The nanobody covered a surface of immunity protein Imm1, from Micromonosporaceae, built mostly of strands and adjoining loops, where aromatic side chains lay among polar and charged ones.

Target sequence: MTEIVWGGGAGESAFVTAASVRSVLVELDRSAVAFPFIAEVVIENGDSLGIALGRVKSVLNFVSASKKPPYLASEGRSPAAGDGVVRFDYFGSATEFPSWQEIPMSDAMDAVCNFVATGVRPDSVAWTEV

Starting binder: QLQLVESGGGLVQAGGSMRLSCAASGTSLSPKVGWHRQAPGKQRELVARIIIGYESYDDSVKGRFTISRDNTKNTVYLQMNSLKVEDTAVYYCAAVEGTDPPERADYFDYWGQGTQVTVSS

This is the structural model for those sequences.
Amino acid sequence: MTEIVWGGGAGESAFVTAASVRSVLVELDRSAVAFPFIAEVVIENGDSLGIALGRVKSVLNFVSASKKPPYLASEGRSPAAGDGVVRFDYFGSATEFPSWQEIPMSDAMDAVCNFVATGVRPDSVAWTEV
Amino acid sequence: QLQLVESGGGLVQAGGSMRLSCAASGTSLSPKVGWHRQAPGKQRELVARIIIGYESYDDSVKGRFTISRDNTKNTVYLQMNSLKVEDTAVYYCAAVEGTDPPERADYFDYWGQGTQVTVSS
């Protein structure tokens, strides 16, 4: 069973399916505009995909079920292209992410939907170790 | 079973620097690790943490302290610069169980014994 988790301290969560996950992401993204945050989508095998919500662009993070490195981040631009940052609330802590990780929100949502439907880390996203 | 052992604490003059280390054994460090501190008569407070390579800091130490991890050495570090007398505390390394999925703020399963840092004026 797939679960999406967000919020700080107390945690908030919902169960989702391949059919429902996009509508849940859209609702969370709308709610995140005032206070952008990371939500994590955890599929049955324990692999997880974090998606940044509330801004025009998003960041994705992939963590395997083993929870061991390497951890992967979306690569919207070459890491060498710059050192700008964007901020998202990461389960109660304001956290800075390199801006080169940002991808269009639509690409991020498509990737999460694909992840839930297939159980496989989406190959529509370029990944870099973090 | 994950075990955490802190080292590197001691006495340092205000304005000085110190690096704490936290060696993990038994299993690999999880995606979430952090440093807490407890000053005499106060509650333990989060100082810094890493979640999957992203750092966050308490406002009182931001710009002065740096958390890092070396996955090949299974070790977490806290570099403390521009130390102040109010940084005096026992510093604890903390981590989440490697198979535990919850990414809750301030939730940690494993703690070290702590290392004393004393900053003199």
């Amino acid at each position: 069973m797939t679960e999406i988790v967000w919020g700080g301290g107390a945690g908030e969560s919902a169960f989702v399916t391949a059919a429902s996950v996009r509508s849940v992401l859209v609702e969370l993204d709308r709610s995140a505009v005032a206070f952008p945050f990371i939500a994590e989508v955890v599929i049955e095998n324990g692999d997880s995909l974090g998606i940044a919500l509330g801004r025009v662009k998003s960041v994705l993070n992939f963590v395997s079920a083993s929870k061991k490195p390497p951890y992967l981040a979306s690569e919207g631009r070459s890491p060498a292209a710059g050192d700008g940052v964007v901020r998202f609330d990461y389960f109660g802590s304001a956290t800075e992410f390199p801006s080169w990780q940002e991808i269009p929100m639509s690409d991020a949502m498509d990737a999460v939907c694909n992840f839930v439907a297939t159980g496989v880390r989406p190959d529509s996203v370029a990944w870099t170790e973090v | 079973q994950l075990q955490l052992v802190e080292s590197g604490g001691g006495l340092v003059q205000a304005g000085g620097s110190m690096r704490l280390s936290c060696a993990a054994s038994g299993t690999s460090l999880s995606p979430k690790v952090g440093w807490h501190r407890q000053a005499p008569g106060k509650q333990r407070e989060l100082v810094a943490r890493i979640i999957i390579g992203y750092e966050s800091y308490d406002d009182s130490v931001k710009g002065r302290f740096t958390i890092s991890r070396d996955n090949t050495k299974n070790t977490v570090y806290l570099q403390m610069n521009s130390l102040k007398v109010e940084d005096t505390a026992v510093y604890y390394c903390a981590a989440v169980e490697g198979t535990d999925p919850p990414e809750r703020a301030d939730y940690f399963d494993y703690w070290g014994q702590g290392t004393q840092v004393t900053v003199s004026s």

All structures and effects on binding came from a computer model's assessment of the interface, not from experiment. Numbering is sequential along each chain rather than by an antibody scheme, and every mutation belongs to the binder.

Of the binder's three recognition loops, CDR2 initially supplied much of the interface, resting against target residues including Tyr71, Tyr90 and Phe97. CDR1 met the target's Lys67, Lys68 and Tyr71, and CDR3 reached its Phe91.

## Trial 1: positions 98 and 102

Gly98 to Tyr with Pro102 to Arg came out about level with the starting design, which remained the running best. In CDR3, Tyr98 leaned on the target's Lys67, which glycine had only grazed. Arg102 formed a salt bridge with target Glu3 and met Val5 and Gly11, where proline had no lasting contact. Binder Arg49, however, lost its hydrogen bond to the backbone of target Tyr90, so gains and losses may have cancelled.

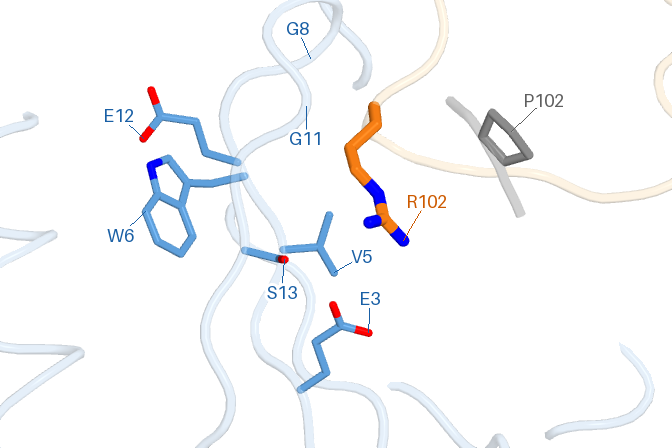
Pro102 to Arg near target Glu3, Val5 and Gly11, with the old binder overlaid on the new pose (old side chain gray, new orange, target blue). In every panel, a dashed line is a polar contact in that particular model; the discussion ignores those that don't recur across predictions.

## Trial 2: position 104

Arg104 to Asn fell behind the running best in the prediction. This CDR3 arginine had only brushed the target's Gly9 and Ala10, yet the variant could not be placed reliably. Such faint contacts did not explain the loss.

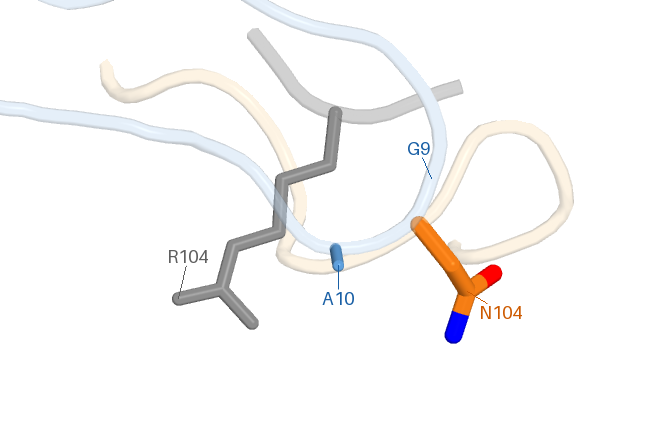
Arg104 to Asn beside target Gly9 and Ala10, with the variant overlaid on the earlier pose.

## Trial 3: position 49

With Arg49 to Lys, the modelled interaction got weaker. The CDR2 arginine had hydrogen-bonded to target Ser93 and the backbone of Tyr90, while the lysine variant had no dependable pose. Lysine keeps the charge but differs in reach and bonding geometry, so positive charge alone was apparently not what counted.

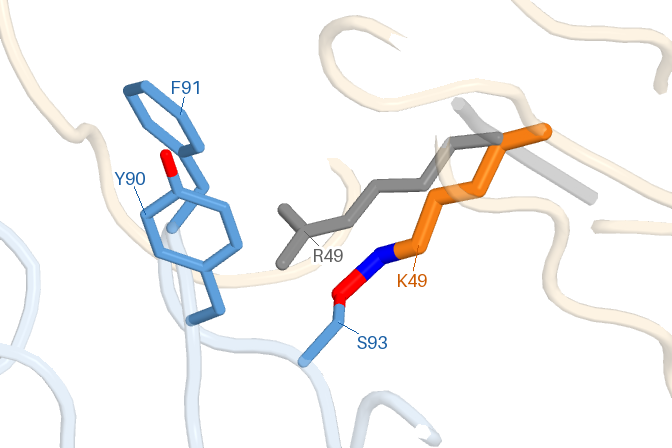
Arg49 to Lys near target Tyr90, Phe91 and Ser93.

## Trial 4: position 53

Gly53 to Ile was predicted to bind better and became the running best. Glycine had made no consistent contact, whereas isoleucine reached from CDR2 to the target's Val130, and neighbouring binder Tyr54 settled against target Tyr90. Bringing nonpolar side chains together shields them from water, a plausible source of the gain.

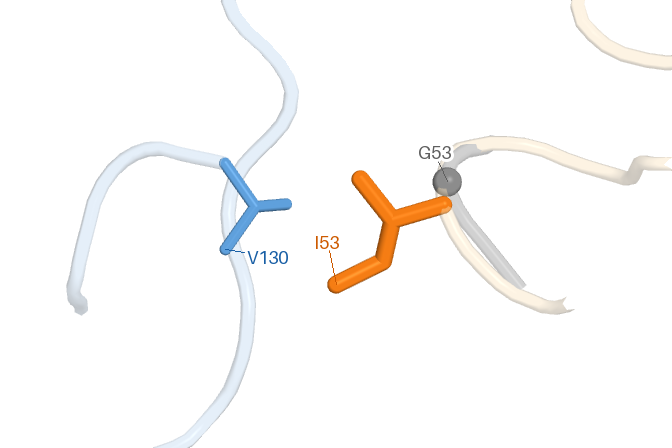
Gly53 to Ile beside target Val130.

## Trial 5: position 104

Arg104 to Tyr was far inferior by the score. In the running best this arginine had no persistent target partner, and the variant's placement was uncertain, so the contacts offered no explanation. An effect on the shape of CDR3 was one possibility.

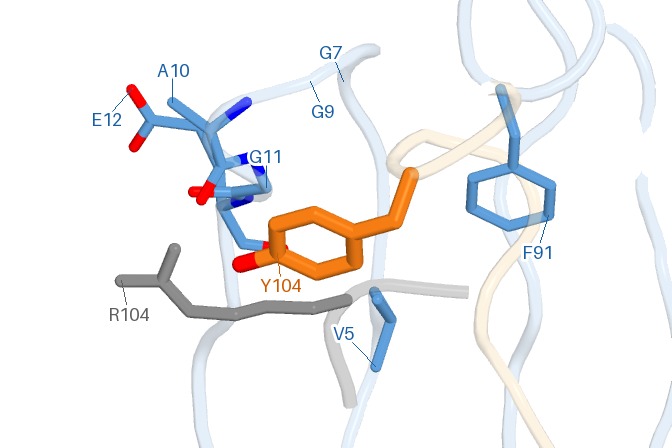
Arg104 to Tyr near target Gly9, Ala10 and Phe91, with the variant superimposed on the earlier pose.

## Trial 6: position 52

Changing Ile52 to Gln made the modelled interaction far weaker. This CDR2 isoleucine had nestled against the target's Asn61, Val63 and Tyr71, and no trustworthy pose emerged with glutamine. A polar amide probably suited this largely nonpolar patch poorly, since burying it costs hydrogen bonds to water.

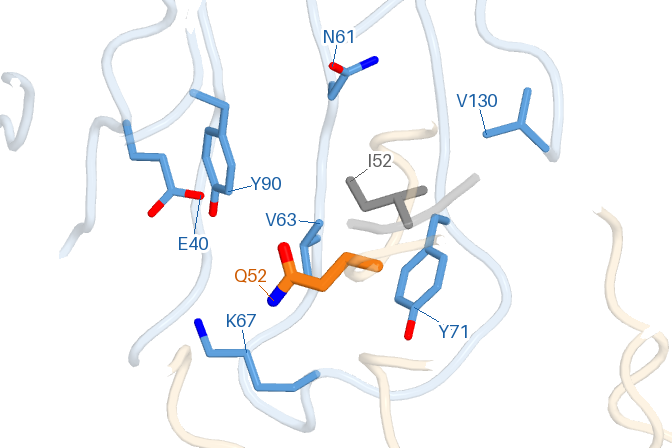
Ile52 to Gln among target Asn61, Val63 and Tyr71.

## Trial 7: positions 54 and 99

Tyr54 to Ala together with Thr99 to Tyr came out far ahead in the prediction, and both were carried forward. Tyr54 had hydrogen-bonded to the target's Asn61 and Gln101 and lain against Tyr90, Thr95 and Phe97; alanine kept only the aromatic partners. In CDR3, where threonine had made no stable contact, Tyr99 hydrogen-bonded to target Glu40 and Tyr90 and pressed against Glu40, Val63, Lys67 and Phe91.

The pose also shifted, bringing binder Ile51 onto target Phe91 and binder Ile53 onto target Pro98. The new ring may have anchored CDR3 while the smaller residue let CDR2 resettle, but neither mutation was tested alone.

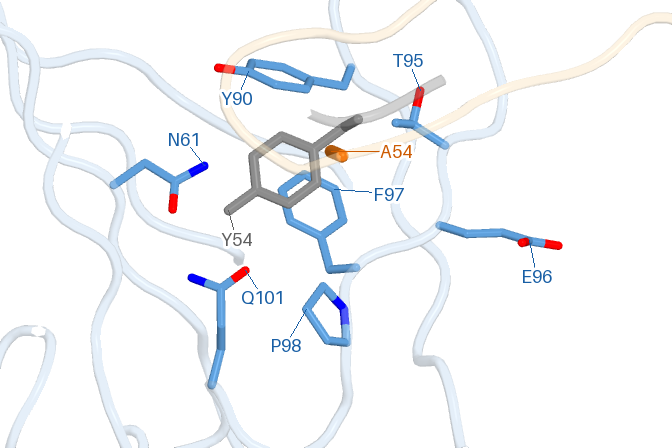
Tyr54 to Ala near target Asn61, Tyr90, Phe97 and Gln101.

## Trial 8: positions 101 and 104

The variant combining Pro101 to Lys and Arg104 to Asp was predicted to bind worse. Proline had fitted against the target's Glu40 and Phe91, but lysine merely skimmed Phe91. Aspartate gave up the contact that arginine now made with target Gly9, and binder Tyr99 slipped off target Val63. Looser CDR3 packing was a likely cause, though the two effects could not be separated.

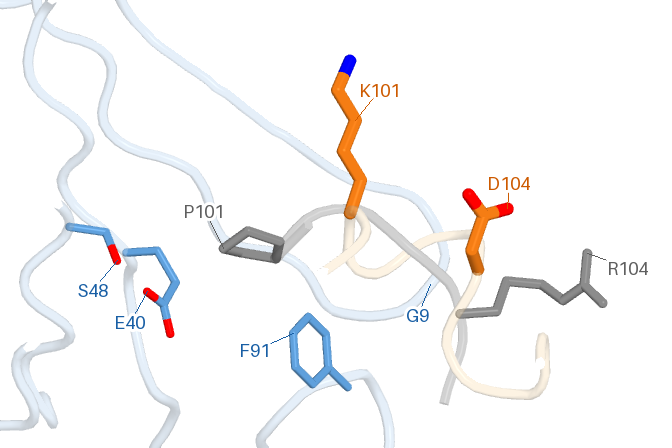
Pro101 to Lys and Arg104 to Asp, with target Gly9, Glu40 and Phe91.

## Trial 9: position 102

Pro102 to Arg, this time alone, was superior by the score and joined the running best. Arginine preserved proline's contact with target Val5 and added a salt bridge to Glu3, while binder Pro101 also reached that valine. A long hydrocarbon stem with a positive tip seemed well matched to these neighbours. The tie in trial 1 may have reflected the accompanying mutation or the earlier pose.

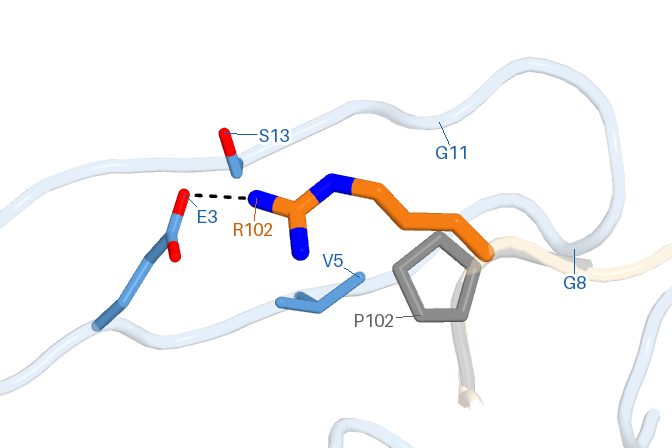
Pro102 to Arg beside target Glu3 and Val5.

## Trial 10: positions 54 and 99

Pairing Ala54 to Met with Tyr99 to Val left the design far behind in the prediction. Methionine retained alanine's partners and added target Thr95. Valine lost tyrosine's hydrogen bonds and packing, keeping only a glancing touch on target Lys67, and binder Ile51 and Ala105 both parted from target Phe91. Removing the ring looked the likelier cause, although extra bulk at 54 could have contributed.

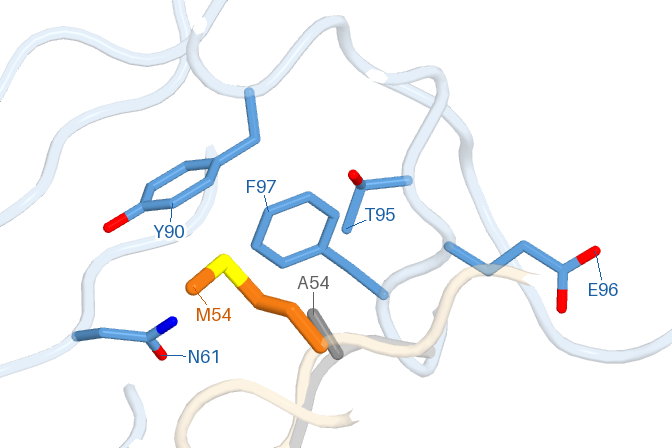
Ala54 to Met near target Tyr90, Thr95 and Phe97.

## Trial 11: position 55

After Glu55 to Tyr, the modelled interaction became much weaker. Both residues made a backbone hydrogen bond from CDR2 to the target's Glu96. Tyrosine also rested against Glu96 and removed a close pairing of negative charges, while binder Lys62 gained a salt bridge to it. Although binder Ala54 lost touch with target Tyr90, these mostly favorable-looking changes did not account for so large a drop.

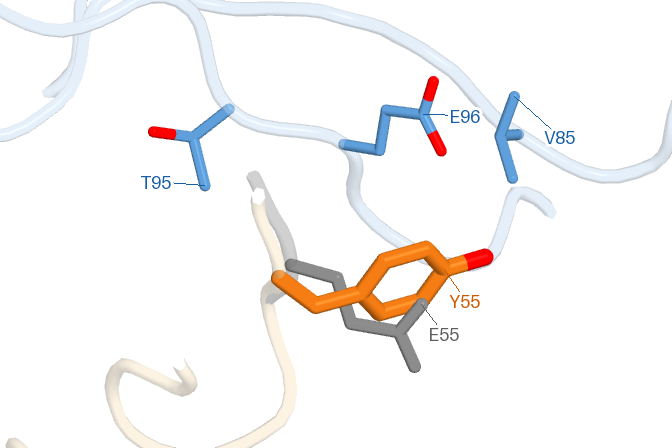
Glu55 to Tyr beside target Val85, Thr95 and Glu96.

## Trial 12: position 104

Arg104 to Ser left predicted binding essentially unchanged and was not kept. Either side chain only grazed the target's Gly9 and Phe91, consistent with a peripheral position. Binder Arg49 lost a hydrogen bond to target Thr95 at no evident cost.

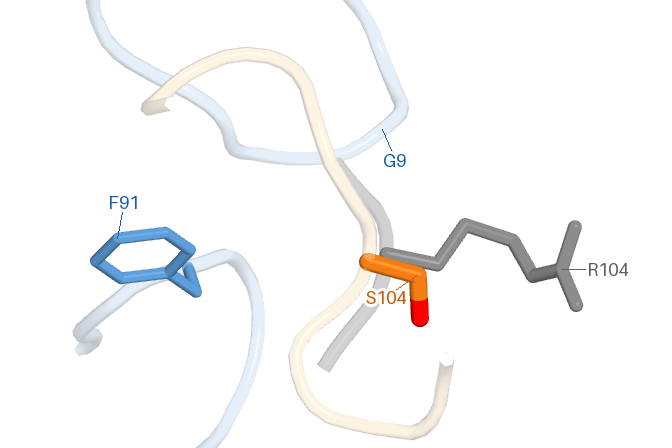
Arg104 to Ser near target Gly9 and Phe91.

## Trial 13: positions 49 and 99

Arg49 to Gly with Tyr99 to Phe strengthened the modelled interaction, giving a new running best. Glycine dropped arginine's hydrogen bond to target Thr95. Phenylalanine, lacking the hydroxyl, gave up the bonds to target Glu40 and Tyr90 but stayed against Glu40, Lys67 and Phe91. Elsewhere, binder Pro31 met target Lys67, binder Lys32 met target Phe91, and binder Pro101 gained a backbone hydrogen bond with target Gly8. A better overall fit may have outweighed the lost bonds, with neither mutation creditable alone.

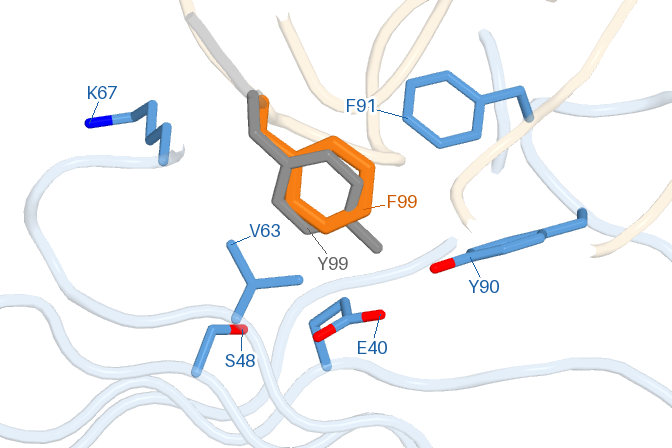
Tyr99 to Phe among target Glu40, Lys67, Tyr90 and Phe91.

## Trial 14: positions 55 and 99

By the score, Glu55 to Thr with Phe99 to Tyr was inferior to the running best. Threonine maintained the backbone bond to target Glu96, and tyrosine recovered its hydrogen bonds to target Glu40 and Tyr90, but binder Pro101 drew away from Tyr90. The hydroxyl may not have repaid the cost of burial, or replacing Glu55 may have been responsible.

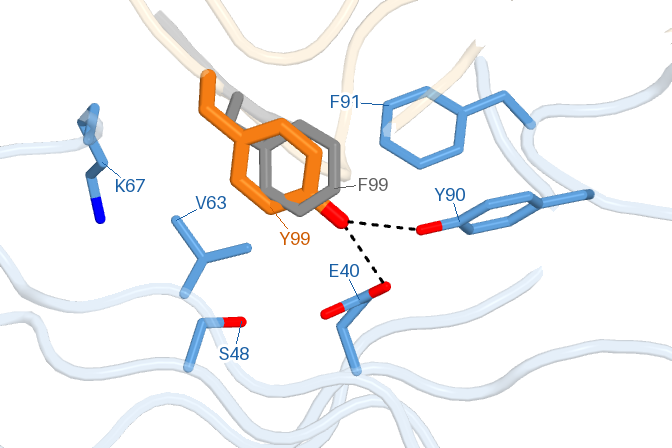
Phe99 to Tyr among target Glu40, Val63, Tyr90 and Phe91.

## Trial 15: positions 101 and 103

Pro101 to Gln plus Glu103 to Gln roughly tied in the prediction, so the running best stood. The binder's new Gln101 stayed against target Tyr90 and Phe91, traded Val5 for Trp6, and hydrogen-bonded to Glu40 and the backbones of Ile38 and Phe91. Backbone bonds from CDR3 to target Gly8 and Gly9 disappeared, perhaps offsetting those gains. Position 103 remained at the fringe of the interface.

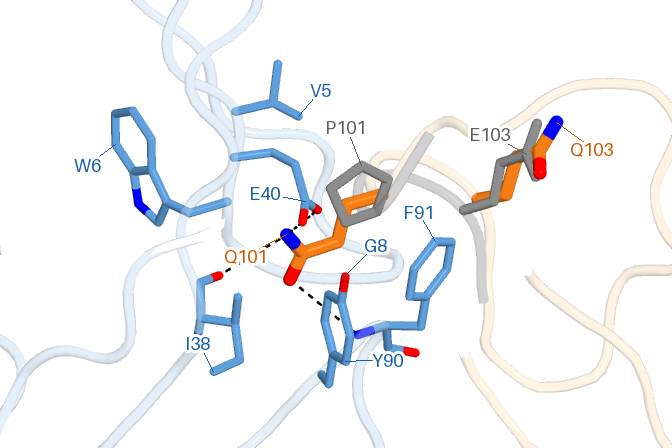
Pro101 to Gln and Glu103 to Gln, with target Trp6, Gly8, Ile38, Glu40 and Phe91.

## What the predictions favored

The best design overall came from trial 13 and was predicted to bind far better than the start. It carried Arg49 to Gly, Gly53 to Ile, Tyr54 to Ala, Thr99 to Phe and Pro102 to Arg.

Final binder: QLQLVESGGGLVQAGGSMRLSCAASGTSLSPKVGWHRQAPGKQRELVAGIIIIAESYDDSVKGRFTISRDNTKNTVYLQMNSLKVEDTAVYYCAAVEGFDPRERADYFDYWGQGTQVTVSS

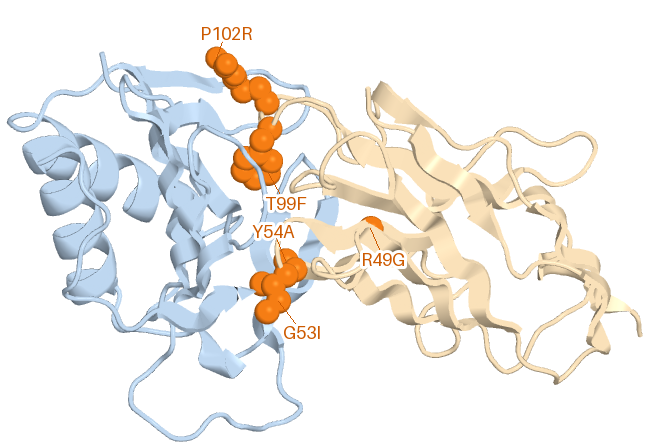
The final complex, with the target pale blue, the binder pale orange and side chains differing from the start as orange spheres.

The predictions favored a largely nonpolar CDR2: Ile51 against the target's Tyr90 and Phe91, Ile52 against its Val63 and Tyr71, and Ile53 against its Pro98, Trp100 and Val130. In CDR3 they favored an aromatic ring at 99 beside target Glu40, Lys67 and Phe91, and arginine at 102 to pair with target Glu3. Backbone hydrogen bonds from binder Glu55, Pro101, Arg102 and Ala105 supported this packing. Small residues at 49 and 54 did well, though only alongside changes at 99.

The models argued against glutamine at 52, lysine at 49, replacing Glu55, and asparagine or tyrosine at 104, where serine was tolerated. Valine at 99 and lysine at 101 were also suspect, on evidence from paired mutations. Overall, this surface appeared to reward close nonpolar packing more dependably than extra side-chain hydrogen bonds.